Shaping a nanobody against a MoaD/ThiS family protein

How can a binder cover exposed hydrophobic side chains while also satisfying the charges and bare backbone beside them? That was the problem posed by a MoaD/ThiS family protein from Methanohalophilus. The site combined nonpolar strands, a helix with opposite charges side by side, and a glycine-rich tail.

The target sequence was: MAAKKVRLFANVREKAGTSEIEVNGDTVSEILDEIIAKYPNLEELIFEDGKKLRGYINILINGENIQHIEGTDSTITEKDEVAIFPPVSGG

The starting nanobody was: QWQLVESGGGLVQAGGSLRLSCTASGFISSYVVFGWYRQTAGNEREWVAFIDDDSDTLYADSVKGRFTISRDNAKNTVYLQMNSLKPEDTAVYYCAASDLKYETSSWGQGTPVTVSS

Computed backbone of the complex, before any changes:
């Protein structure tokens, strides 16, 4: 229903052609589906084969990594700040 | 091949300030992103701040308004200005970087920061 703002950084921004997008969805999983529908070029950066989230991609809600919340099941509200950026380190 | 060297850590009283520096040396491209992380004993590393190739920044909620990440591309150096320090900021701070052109990355060795009450 209400659109969510998602900030994109570095190679994610470059691949999308914009540093901020608006997508619908109430969970990380749902907004990622919308992001890929609108920006298919991002699929290879975000997902491995079979729609498995790449383990090193960083997705934050209000500065908190979703790995410390509920992963792709994490809920998102319209006032949340969502960011997607590449790995800063390999390990 | 390339390495990160941190500096600037130390002991400081609550309410004080420190500035951390981290310099990348060796062969890296201009398409590099930097981050600062911190770690307390018995816990996993916690992300603190991120700066991308366009100098766009992002901060963990616990440090917003107190910490500022910046970069000097001519020196391949990233900084973390830490103001209004609290005892809970005590940690070993690590610089990290990824060269997105060559898909290489590195961690610094860490610089300890202690904030006394």

Every structure and binding effect described here was computed, not measured. Residues were numbered sequentially along each chain, without an antibody scheme. Each variant was built on the running best and compared with it, and only improvements were carried forward.

The first mutation, p.Leu58Val in CDR2, was predicted to improve binding and was kept. Like leucine, valine rested against target Phe9, Ala83 and Phe85, though it no longer reached Leu60. Binder Asp61 gained a backbone hydrogen bond to target Gly63, while polar links to target Glu81 and Pro87 disappeared. Perhaps the shorter side chain let the neighboring backbone settle closer.

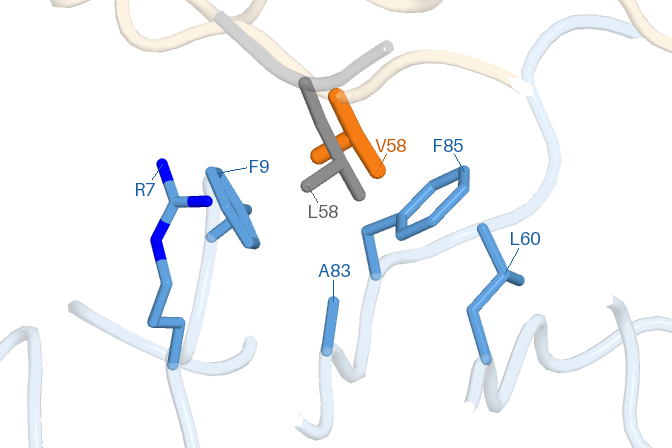
The p.Leu58Val mutation, old side chain gray and new orange, with target Arg7, Phe9, Leu60, Ala83 and Phe85 in blue. These views use one predicted model apiece and draw its polar contacts as dashes; the text goes by what most predictions agree on, which may be fewer bonds.

Next door, p.Thr57Ser left predicted binding about the same. Both residues bonded to target Arg7 through their backbone, so threonine's methyl group seemed dispensable.

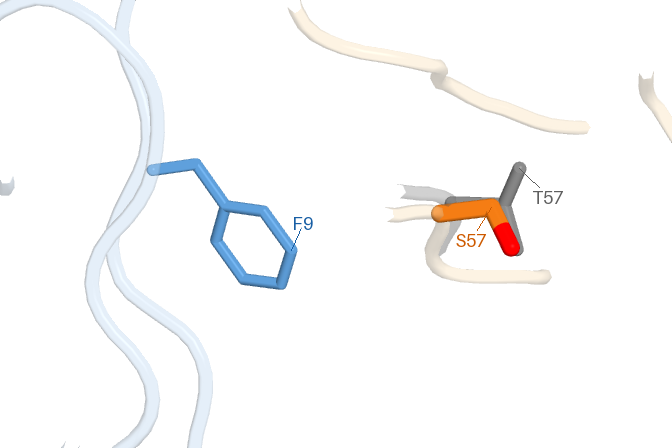
The p.Thr57Ser mutation beside target Phe9.

In CDR1, p.Val32Asn was predicted to impair binding. Neither residue steadily touched the target, but binder Tyr31 lost its hold on target Asn11, suggesting an effect through loop shape.

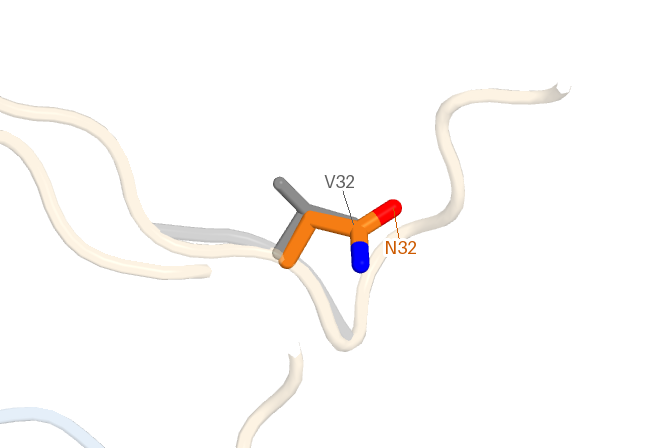
The p.Val32Asn mutation, with no target residue close enough to draw.

Combining p.Tyr31Lys with p.Val58Leu impaired predicted binding. Lysine traded tyrosine's packing and hydrogen bond at target Asn11 for a salt bridge to Glu14. With leucine back, the bond to target Gly63 vanished. That reversal probably contributed, leaving lysine's share unclear.

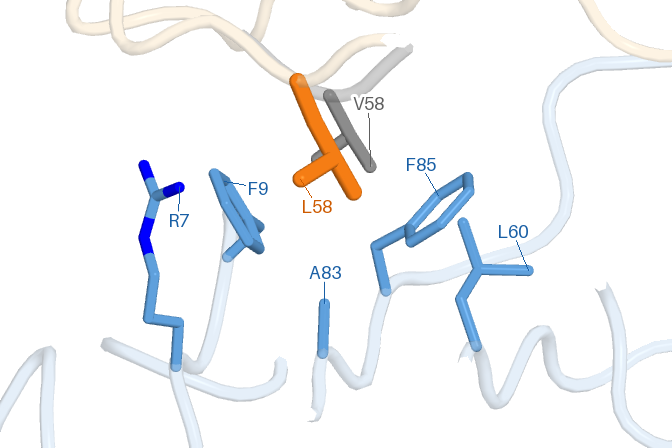
The p.Val58Leu mutation among target Phe9, Leu60, Ala83 and Phe85.

For p.Ser105Gly in CDR3, the prediction was essentially unchanged binding. Both residues only grazed the target's tail, and binder Ser98 lost some contact with target Val88 at no evident cost.

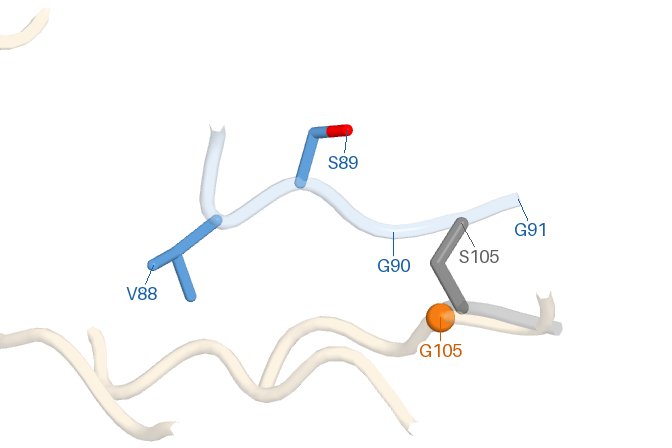
The p.Ser105Gly mutation along target Val88 to Gly91.

The CDR1 mutation p.Tyr31Asp was predicted to impair binding. Tyrosine had lain against target Asn11 and bonded to its backbone. Aspartate did neither, and it put a negative charge near target Glu14, which probably repelled it.

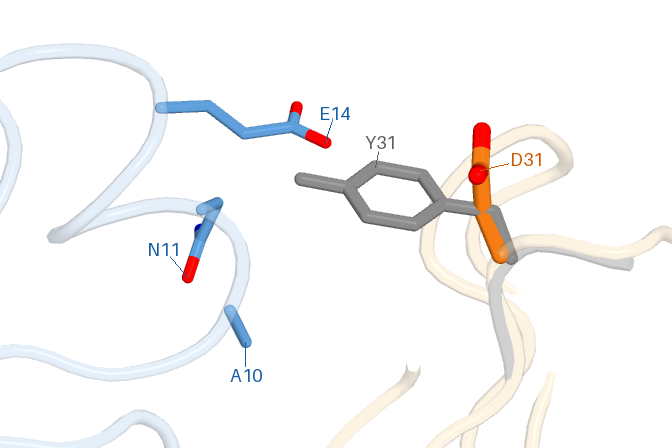
The p.Tyr31Asp mutation near target Ala10, Asn11 and Glu14.

With p.Asp53His in CDR2, modelled binding was impaired. Aspartate had formed a salt bridge with target Arg13 despite lying near Glu14. Histidine hydrogen-bonded to both, but binder Tyr31 lost its bond to target Asn11. The charge pair was apparently worth more than the new contacts.

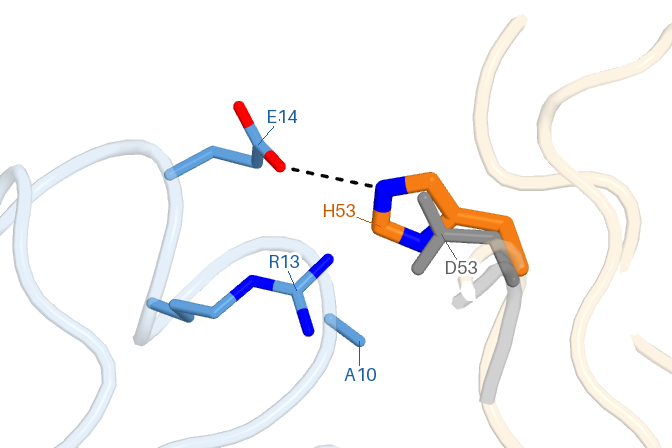
The p.Asp53His mutation facing target Ala10, Arg13 and Glu14.

Adding a side chain in CDR1 through p.Gly35Leu was predicted to impair binding. Leucine pressed against target Val88, which glycine had hardly reached, but binder Phe50 lost its packing there and Ser98 its hydrogen bonds. The bulk may have displaced the tail.

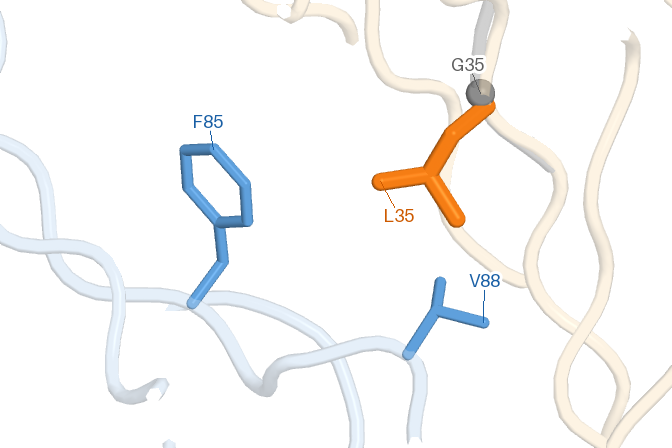
The p.Gly35Leu mutation beside target Phe85 and Val88.

The CDR2 pair p.Asp54Leu and p.Val58Tyr was predicted to impair binding severely. No reliable bound arrangement emerged, so new contacts could not be read. Losing a salt bridge to target Arg13 and crowding the strands with a large ring were both plausible causes.

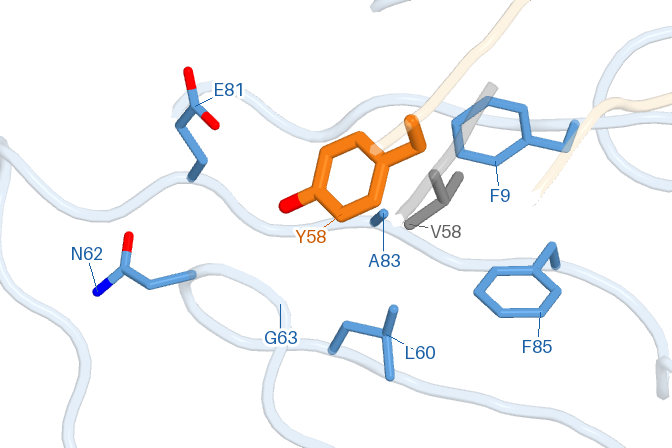
The p.Val58Tyr mutation among target Phe9, Leu60, Ala83 and Phe85.

On its own, p.Asp54Phe impaired computed binding. The ring lay against target Arg13 and Glu14 but could not replace aspartate's salt bridge. Binder Asp52 also lost its bridge to that arginine, although Asp56 gained one, and binder Tyr31 left target Asn11. This spot seemed to prefer charge to hydrophobic area.

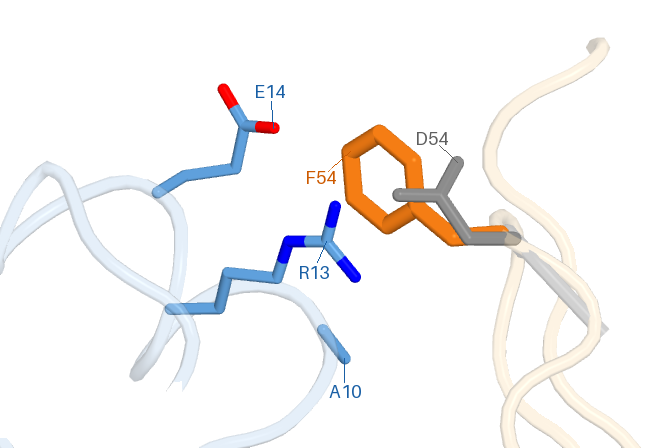
The p.Asp54Phe mutation near target Ala10, Arg13 and Glu14.

Together, p.Thr57Val in CDR2 and p.Ala96Val in CDR3 were predicted to impair binding. The backbone bond to target Arg7 survived. Binder Val96 leaned more firmly on target Val88 and Ser89, while binder Ser98 lost its backbone pairing with the tail. Crowding was a possible cause, but neither mutation was tested alone.

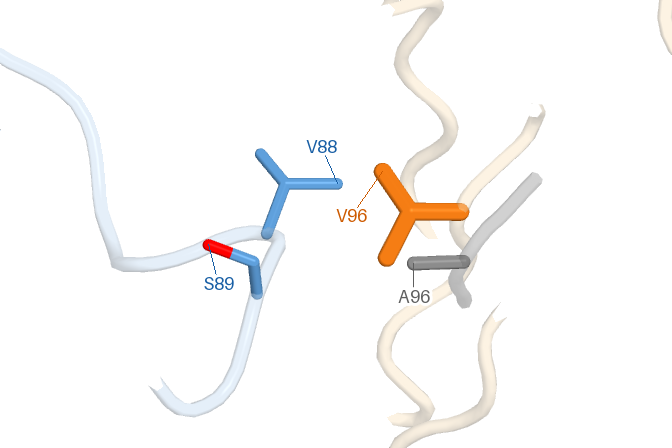
The p.Ala96Val mutation beside target Val88 and Ser89.

Further along CDR3, p.Ser98Asn was predicted to improve binding and joined the running best. Serine's side chain had bonded to the backbone of target Val88 and Ser89. Asparagine bonded to that of Pro87 instead, keeping the packing and backbone pairing with Val88, and binder Ser105 gained a bond to the backbone of target Gly90. The longer amide may have better matched the tail's spacing.

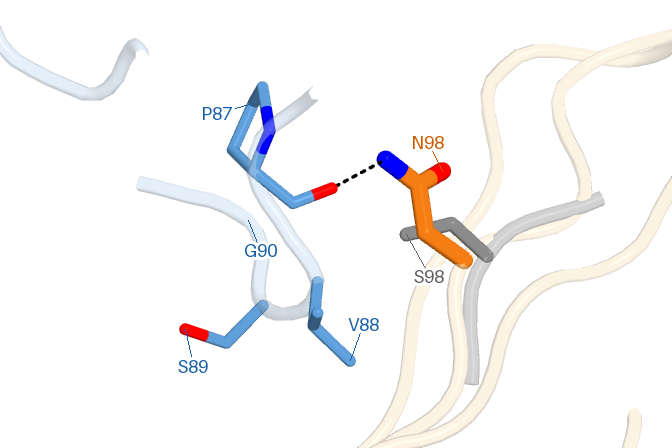
The p.Ser98Asn mutation along target Pro87 to Gly90.

In the same loop, p.Ser105Arg greatly impaired predicted binding. Serine had touched target Ser89 and bonded to Gly90, whereas arginine yielded no dependable complex. Since glycine had been tolerated earlier, size or charge was the likelier problem than the missing hydroxyl.

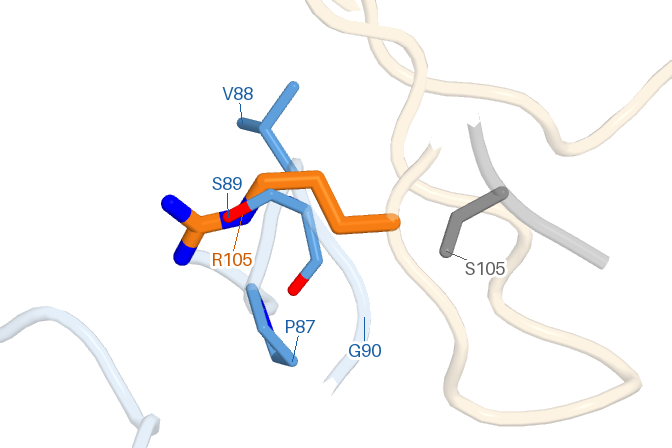
The p.Ser105Arg mutation laid onto the earlier pose, beside target Pro87 to Gly90.

The CDR1 pair p.Val32Asn and p.Phe34Tyr was predicted to improve binding, and both were carried forward. Position 32 still made no steady contact, and position 34 still only brushed target Val88, but binder Val33 between them now nestled against it. The mutated residues' own contacts did not explain the gain. Asparagine had been unfavorable in an earlier background and tyrosine was never tried alone, so the credit belonged to the pair.

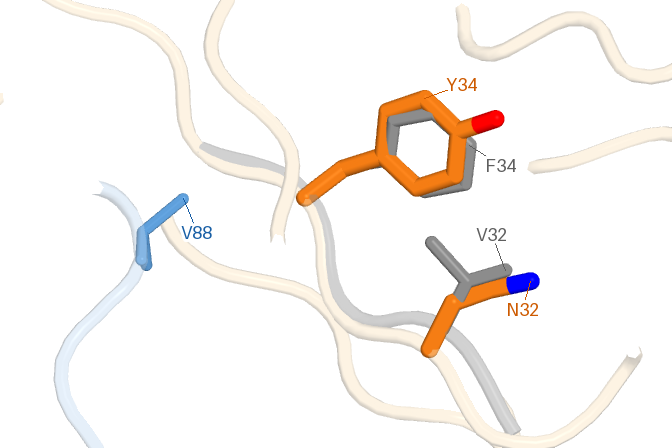
The p.Val32Asn and p.Phe34Tyr mutations with target Val88.

Also in CDR1, p.Tyr31Met with p.Val33Phe was predicted to impair binding sharply. Methionine gave up tyrosine's contacts with target Asn11 and Glu14, while phenylalanine reached beyond target Val88 to Ala10 and Pro86. That wider contact either failed to compensate or was itself disruptive.

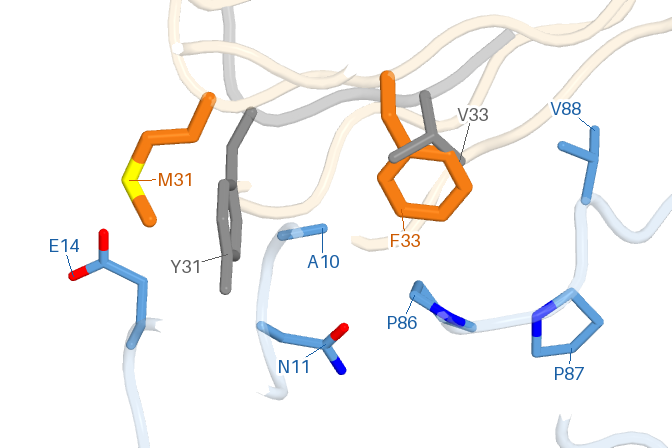
The p.Tyr31Met and p.Val33Phe mutations near target Ala10, Asn11, Glu14, Pro86 and Val88.

The variant carrying p.Val33Thr and p.Tyr34Leu had strongly impaired predicted binding. Threonine, similar to valine in shape but polar, only skimmed target Val88, and binder Leu100 lost contact with target Pro86. Leucine at 34 remained marginal to the interface, though removing the ring may have disturbed the nanobody's own packing.

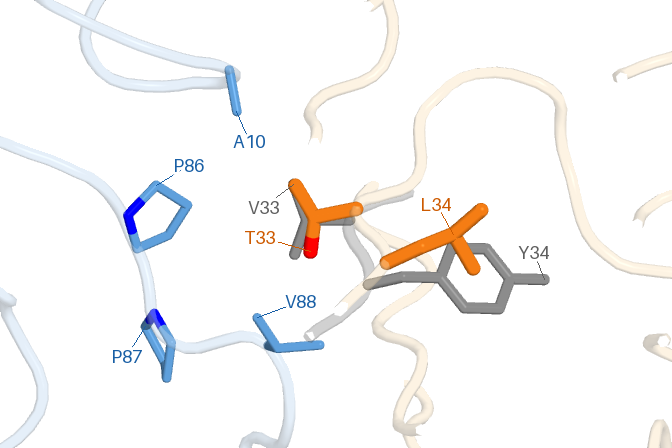
The p.Val33Thr and p.Tyr34Leu mutations near target Ala10 and Pro86 to Val88.

The CDR3 reversal p.Asn98Ser was predicted to impair binding. The bond to target Pro87 and the packing against Val88 faded to glancing contacts, and binder Leu100 left target Pro86. This supported the idea that asparagine's reach mattered.

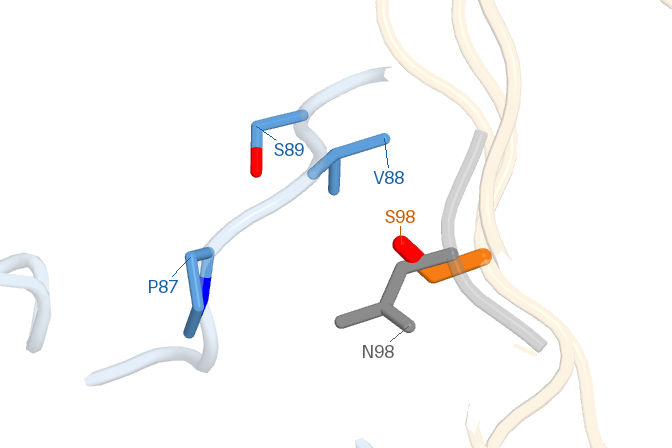
The p.Asn98Ser mutation beside target Pro87, Val88 and Ser89.

Pairing p.Asp53Trp in CDR2 with p.Ala96Leu in CDR3 severely impaired modelled binding. Aspartate had paired with target Arg13 and alanine had sat against target Ser89. The bulkier variant could not be placed with confidence, so lost charge and crowding could not be told apart.

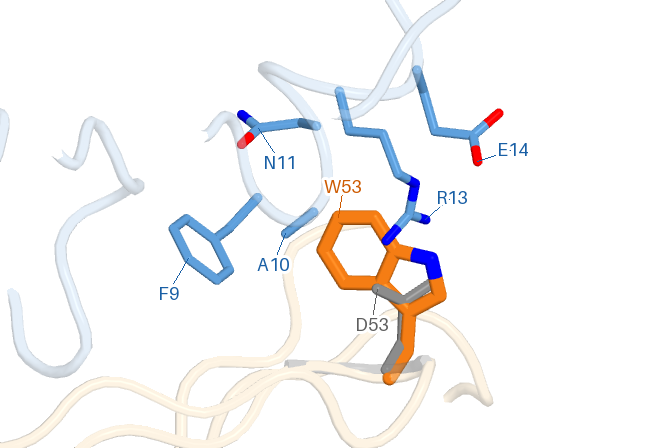
The p.Asp53Trp mutation laid onto the earlier pose, near target Ala10, Arg13 and Glu14.

Back in CDR1, p.Val33Ile made no appreciable difference to predicted binding. Isoleucine held target Val88 and added Pro86, but binder Leu100 lost target Pro86 and Asn11, apparently an even trade.

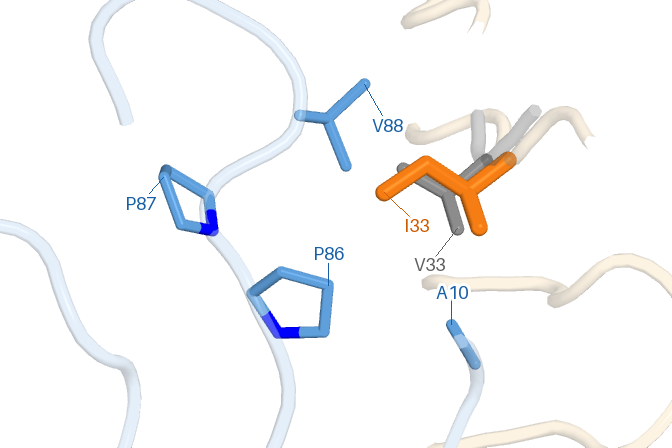
The p.Val33Ile mutation near target Ala10 and Pro86 to Val88.

The best design overall carried p.Val32Asn, p.Phe34Tyr, p.Leu58Val and p.Ser98Asn. It was predicted to bind far better than the starting nanobody, with a confidently modelled interface.

Its sequence was: QWQLVESGGGLVQAGGSLRLSCTASGFISSYNVYGWYRQTAGNEREWVAFIDDDSDTVYADSVKGRFTISRDNAKNTVYLQMNSLKPEDTAVYYCAANDLKYETSSWGQGTPVTVSS

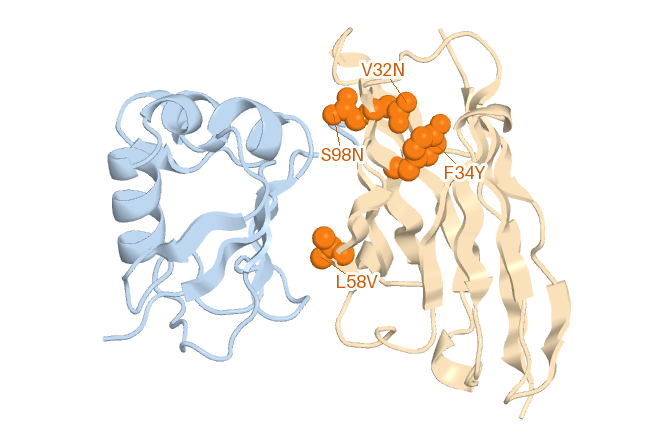
The final complex, target pale blue and binder pale orange, with side chains that differ from the start as orange spheres.

Taken together, the predictions favored a different chemistry for each part of the site. Over the target's strands they favored hydrophobic cover, with compact binder Val58 alongside Trp47 and Phe50, two aromatics that were never varied. At the helix they favored binder Tyr31 against target Asn11, and binder Asp52, Asp53 and Asp54 around target Arg13. Along the tail they favored valine or isoleucine at binder position 33, flanked by Asn32 and Tyr34 together, with Asn98 bonding to the target's backbone and small residues at binder positions 35, 96 and 105. They disfavored variants that replaced Tyr31, traded the aspartates for rings or hydrophobic groups, or enlarged those small residues, even when new contacts appeared.